# A nanobody against a secreted protein from Cytophagales, mutation by mutation

The target is a secreted protein from Cytophagales, and the sequence shown may be one domain of it.

Target sequence: MMHPLVILYVWLLGAVPAPEAAPLPAARDICQLKGSVYVTDNPQEAHFRVYIEEYESSAKLLVYSEENRLFADQPGLWHFTDKPAFANFKIYLAESRAFADFTIAYTDVASFAGCR

Starting nanobody, numbered sequentially: QVQLVESGGGSVQAGGSLRLSCAASGQPPSLLGRGWFRQAPGKEREGVAALKTISGKTYYADSVKGRFTVSLDNAKNTVYLQMNSLKPEDTALYYCAASRLFSDDPLTESAYYYWGQGTQVTVSA

Every gain, loss or standstill below, like every structure, is a computed estimate and not a measurement.

## The CDR2 tip and the CDR3 loop

The first mutant carries I54→V and Y113→V. In the starting design, the first current lead, the binder's I54 in CDR2 packs against the target's F80 and Y106, two aromatic strand residues. Y113, late in CDR3, only grazes the target's D41. For this mutant, binding to the target probably deteriorates, and by a wide margin, so the starting design remains the current lead. The model finds no trustworthy placement, which leaves no new contacts to read. Valine is only slightly smaller than isoleucine, and nothing here shows which mutation does the harm.

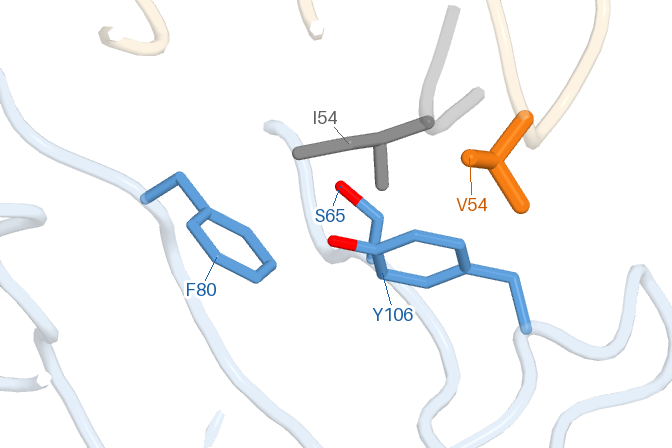
Close-up of I54→V near the target's S65, F80 and Y106, with the old side chain gray, the new one orange and the target blue. Each close-up shows one of several predicted models, with close polar atoms joined by dashes; the text goes by what most predictions agree on, which may be fewer bonds.

The next mutant pairs L101→R with F102→W, both in CDR3. L101 rests on the target's V39, T40 and D41, while F102 packs against F80 and T81. Against the target, this mutant is predicted to be a large regression from the current lead, which stays in place. R101 gains a hydrogen bond to Y38 and a salt bridge with D41, and still touches V39. W102, however, makes only slight contact with F80 and D82. The larger tryptophan may fit poorly where phenylalanine sat, though the pair does not isolate it.

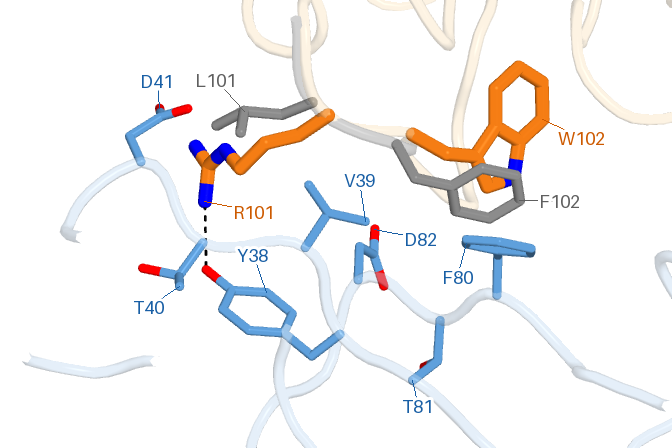
Close-up of L101→R and F102→W beside the target's Y38, V39, T40, D41, F80, T81 and D82.

## CDR1 beside CDR2

Now Q27→Y in CDR1 joins I54→P in CDR2. Q27 has no steady contact with the target; I54 still covers F80 and Y106. The mutant is predicted to bind the target better, and it becomes the current lead. Y27 lies against the target's Y51 and E95, and its side chain hydrogen-bonds to the backbone of I52. P54 keeps F80 and Y106 and adds S65. Elsewhere, the binder's P29 meets I52, S30 meets L93, and R100 forms a salt bridge with E95. Tyrosine likely suits its site because it is both aromatic and polar, but the two mutations share the credit.

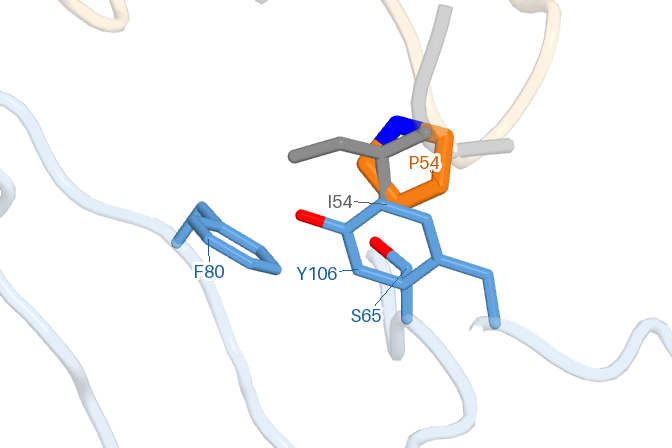
Close-up of I54→P beside the target's S65, F80 and Y106.

The following mutant changes the same two positions again, with Y27→F and P54→R. The residues being replaced are the ones just described: Y27 on Y51, E95 and the backbone of I52, and P54 on S65, F80 and Y106. Predicted binding verdict for Y27→F and P54→R in the binder: much worsened. The current lead is kept. No reliable pose emerges, so the reason must come from chemistry alone: phenylalanine lacks the hydroxyl needed for tyrosine's hydrogen bond, and arginine brings a charge to an aromatic patch. Either could matter.

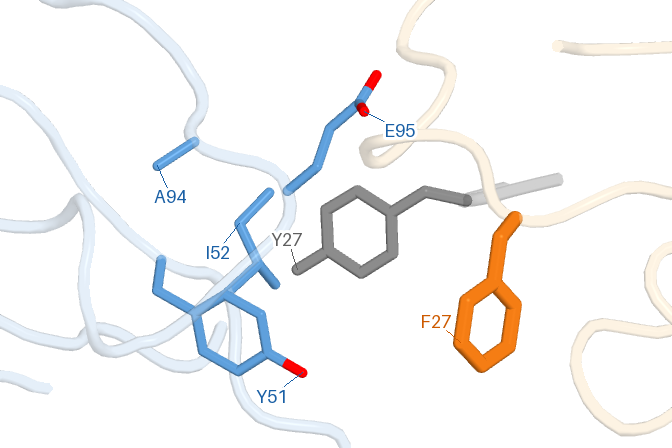
Close-up of Y27→F, laid onto the earlier design's pose, near the target's Y51, I52, A94 and E95.

## CDR1, CDR2 and CDR3 in combination

This mutant carries P29→S in CDR1 and L101→K in CDR3. P29 packs against the target's I52, and L101 against V39, T40 and D41. The mutant's affinity for the target is estimated to be higher than that of the current lead, whose place it takes. S29 now hydrogen-bonds to the backbone of I52, while K101 lightly touches Y38, V39 and D41. In CDR2, K52 forms a salt bridge with E67 and K57 packs on the same residue. P54 lets go of S65, and F102 lets go of D82. Serine's side chain can make a hydrogen bond that proline's cannot, which may help, but the gain belongs to the pair.

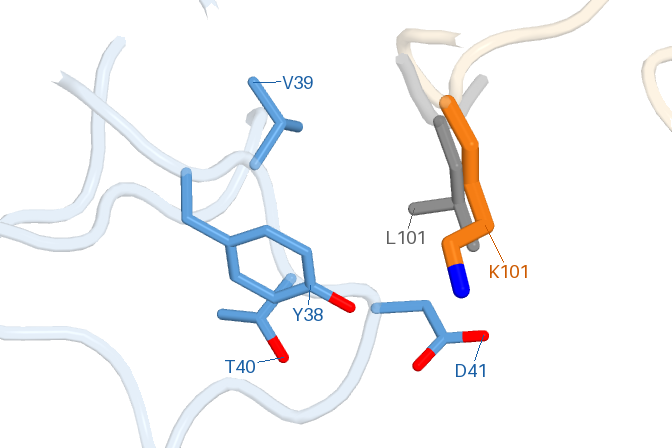
Close-up of L101→K beside the target's Y38, V39, T40 and D41.

Next come Y27→Q and K101→R. Y27 now packs on the target's Y51 and E95 and hydrogen-bonds to the backbones of I52 and A94; K101 has its light contacts with Y38, V39 and D41. For this mutant, binding to the target probably deteriorates sharply, and the current lead stands. Again the model offers no dependable pose. Arginine keeps lysine's positive charge, so charge alone does not explain the drop, and the contacts cannot say which mutation is responsible.

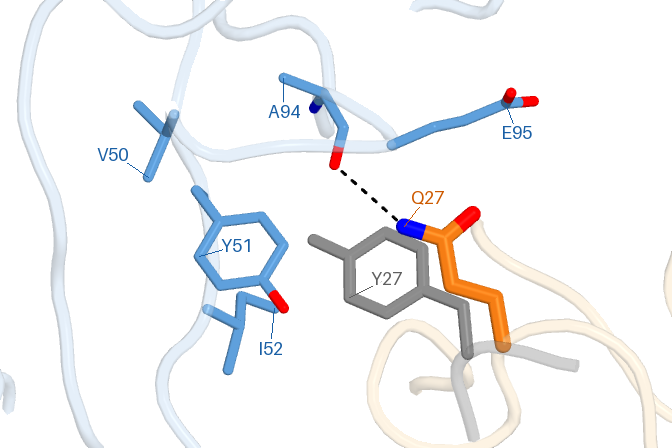
Close-up of Y27→Q near the target's V50, Y51, I52, A94 and E95.

Two threonines change in the next mutant: T53→V in CDR2 and T108→E in CDR3. Neither threonine holds a steady contact with the target. Set against the target, this mutant is a predicted improvement on the current lead and replaces it. V53 just brushes the target's Y106, and E108 still touches nothing steadily. A less polar side chain may sit more comfortably beside that tyrosine, but such small changes in contact hardly account for the gain.

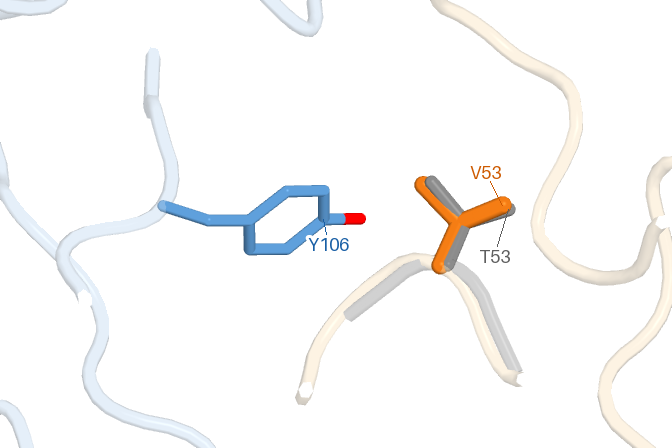
Close-up of T53→V beside the target's Y106.

The CDR3 neighbors K101→G and F102→M change together next. In the current lead, K101 hydrogen-bonds to the target's Y38 and packs on D41, and F102 covers F80 and T81. The mutant is predicted to bind the target much worse, so the current lead is unchanged. M102 holds on to F80 and gains a backbone-to-backbone hydrogen bond with D82, but G101 only skims V39. L32 shifts from V39 to F80, Y27 loses Y51, and S29 loses its hydrogen bond to I52. Glycine has no side chain to reach Y38 or D41, a likely part of the problem.

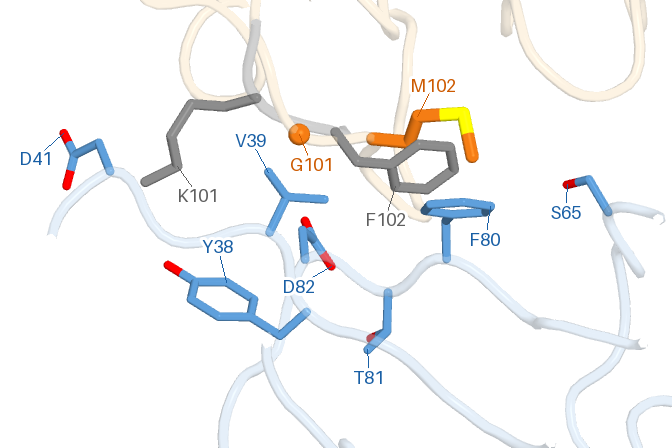
Close-up of K101→G and F102→M near the target's Y38, V39, D41, S65, F80, T81 and D82.

## The polar contacts of CDR1 and CDR2

Y27→Q returns, now with S55→R in CDR2. Y27 packs on the target's Y51, A94 and E95 and bonds to the backbones of I52 and A94; S55 hydrogen-bonds to E67. Predicted binding verdict for Y27→Q and S55→R in the binder: much worsened. The current lead remains. Q27 keeps a hydrogen bond to the backbone of A94 and contact with E95. R55 turns to Y64 and S65, and K52 loses its salt bridge with E67. L32 trades V39 for Y106, P54 trades F80 for S65, and K101 gains a salt bridge with D41. Arginine is far bulkier than serine and may disturb CDR2's fit.

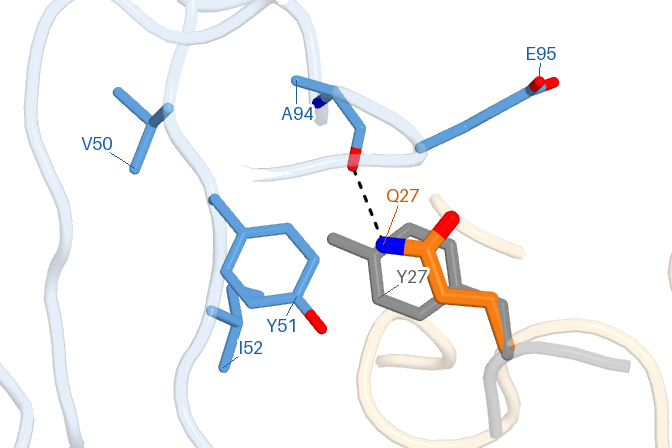
Close-up of Y27→Q near the target's V50, Y51, I52, A94 and E95.

In another CDR1 mutant, Y27→Q is paired with S30→R. Y27's contacts are as before, and S30 lightly touches the target's I52 and L93. The mutant's affinity for the target is estimated to be close to that of the current lead, which is retained. Q27 now packs only on E95. R30 hydrogen-bonds to Y92 and to the backbone of L93, and packs on L93 and E95. S29 loses its bond to I52, and R100 loses both its bond to the backbone of L93 and its salt bridge with E95. The long, positive R30 may offset those losses beside acidic E95.

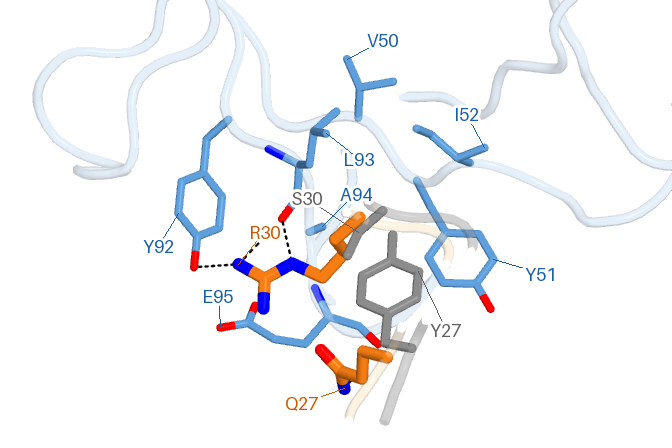
Close-up of Y27→Q and S30→R near the target's V50, Y51, I52, Y92, L93, A94 and E95.

The next mutant combines S55→R with R100→P. S55 hydrogen-bonds to the target's E67, and R100 in CDR3 bonds to the backbone of L93 and forms a salt bridge with E95. For this mutant, binding to the target probably deteriorates by a large margin, and the current lead holds. R55 again turns to Y64 and S65, while P100 only skims V39 and L93. L32 leaves V39 and L93 for F80 and Y106, and P54 swaps F80 for S65. Proline has no charge to pair with E95, one plausible cause among several.

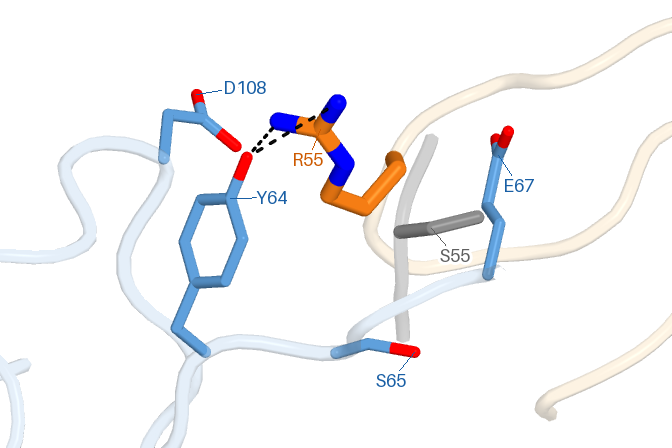
Close-up of S55→R near the target's Y64, S65, E67 and D108.

## The loops against the target's strands

S29→V and P54→T come next. S29 hydrogen-bonds to the backbone of the target's I52, and P54 packs on F80 and Y106. Against the target, this mutant is predicted to be a large regression from the current lead, which is kept. V29 packs on I52, and T54 keeps both aromatics while adding a hydrogen bond to S65. Yet L32 moves from V39 to F80 and Y106, R100 loses the backbone of L93, and F102 loses F80, even as K101 gains a salt bridge with D41. Valine's nonpolar side chain cannot replace serine's hydrogen bond, which may contribute.

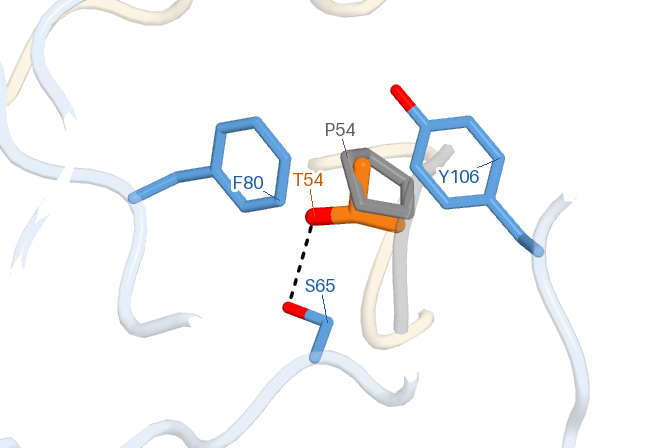
Close-up of P54→T beside the target's S65, F80 and Y106.

This mutant trims CDR1 with L32→V and alters CDR2 with Y59→N. L32 packs on the target's V39 and L93; Y59 has only slight contact with E67. The mutant is predicted to bind the target much worse, leaving the current lead in place. V32 meets Y106 instead, and N59 touches nothing steadily. R100 packs on L93, and K101 gains V39 and a salt bridge with D41, but P54 loses F80 and F102 loses T81. Valine is shorter than leucine and probably fills the space by V39 and L93 less well.

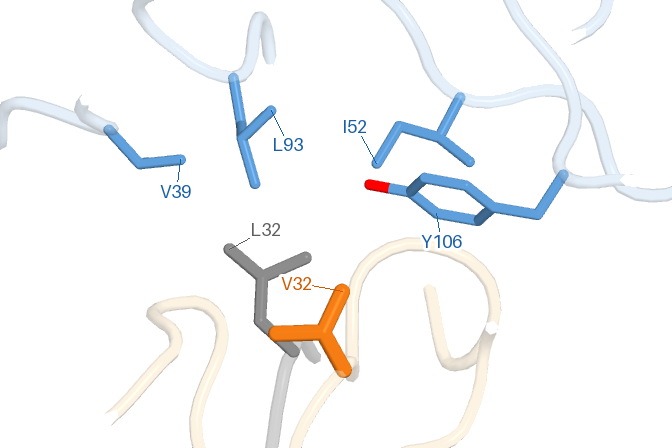
Close-up of L32→V near the target's V39, I52, L93 and Y106.

Two serines turn acidic in the next mutant, S29→E and S55→D. S29 bonds to the backbone of the target's I52, and S55 bonds to E67. Predicted binding verdict for S29→E and S55→D in the binder: much worsened. The current lead stays. E29 packs on I52 and E54, and D55 packs on E67, so each places a negative charge close to another. Y27 loses A94, and K52 loses its salt bridge with E67. Repulsion between like charges is the likely reason.

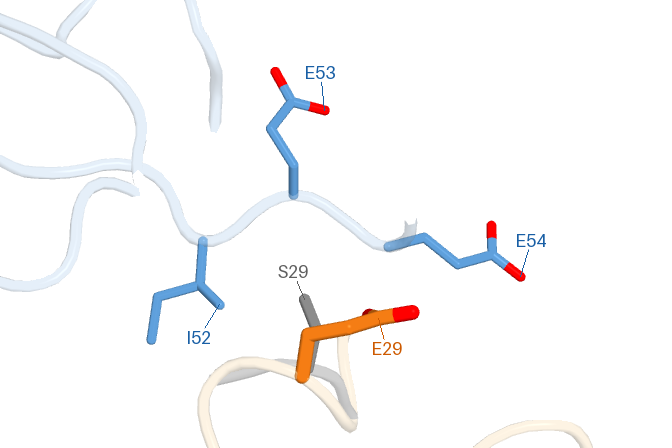
Close-up of S29→E near the target's I52, E53 and E54.

The last mutant has K57→I in CDR2 and R100→S in CDR3. K57 packs on the target's E67, while R100 bonds to the backbone of L93 and pairs with E95. The mutant's affinity for the target is estimated to be lower than that of the current lead, which is not replaced. I57 still packs on E67, but S100 only grazes V39 and L93, and K101 loses its hydrogen bond to Y38. Neutral serine cannot form a salt bridge with E95, which may explain part of the decline.

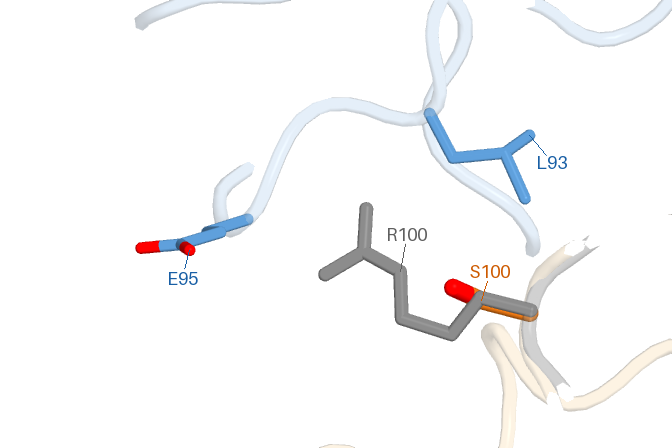
Close-up of R100→S beside the target's L93 and E95.

## The full interface

The overall best is the mutant that introduced T53→V and T108→E. It also carries Q27→Y, P29→S, I54→P and L101→K, and is predicted to bind far better than the starting design.

Final design: QVQLVESGGGSVQAGGSLRLSCAASGYPSSLLGRGWFRQAPGKEREGVAALKVPSGKTYYADSVKGRFTVSLDNAKNTVYLQMNSLKPEDTALYYCAASRKFSDDPLEESAYYYWGQGTQVTVSA

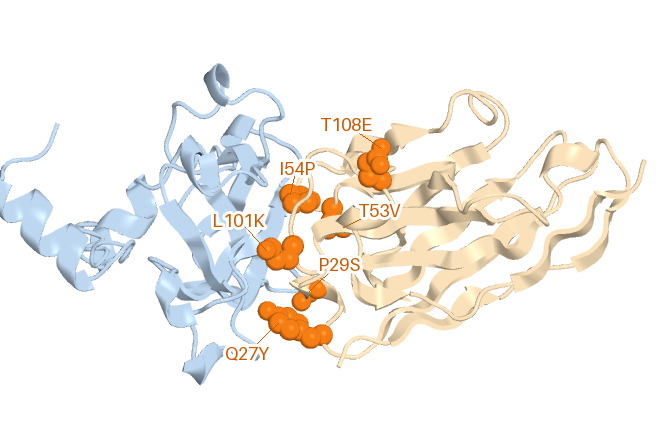
The whole final complex, with the target pale blue, the binder pale orange and the side chains that differ from the start shown as orange spheres.

## What this target wants from a binder

In CDR1, the predictions favor a tyrosine at 27, aromatic against the target's Y51 and polar toward the backbones of I52 and A94. Glutamine there is not ruled out: it holds level when R30 accompanies it. At 29, they favor a small polar serine that bonds to I52; valine and glutamate both appear in much weaker mutants, though never alone. At 32, leucine suits V39 and L93 better than valine seems to, with the same caution.

In CDR2, position 54 faces F80 and Y106, where proline belongs to an improved pair, while arginine and threonine belong to poor ones. Around E67, the predictions favor K52, K57 and a small S55. Arginine at 55 accompanies a large loss with two different partners, and an acidic residue there faces E67's like charge.

In CDR3, a positive R100 suits E95, and both neutral replacements coincide with weaker predicted binding. K101 reaches Y38 and D41, and neither arginine nor glycine does well there in the pairs tried. F102 covers F80 and T81, and both tryptophan and methionine appear in poor pairs. D104, never varied, forms a salt bridge with K83 and is reasonable to keep.

Overall, the predictions favor aromatic or compact nonpolar side chains over the target's strands and positive ones beside its acidic loops. They warn against added negative charge near E54 and E67, and against bulk at position 55. Because every mutant changes two positions, single mutations would be the natural way to test each lesson.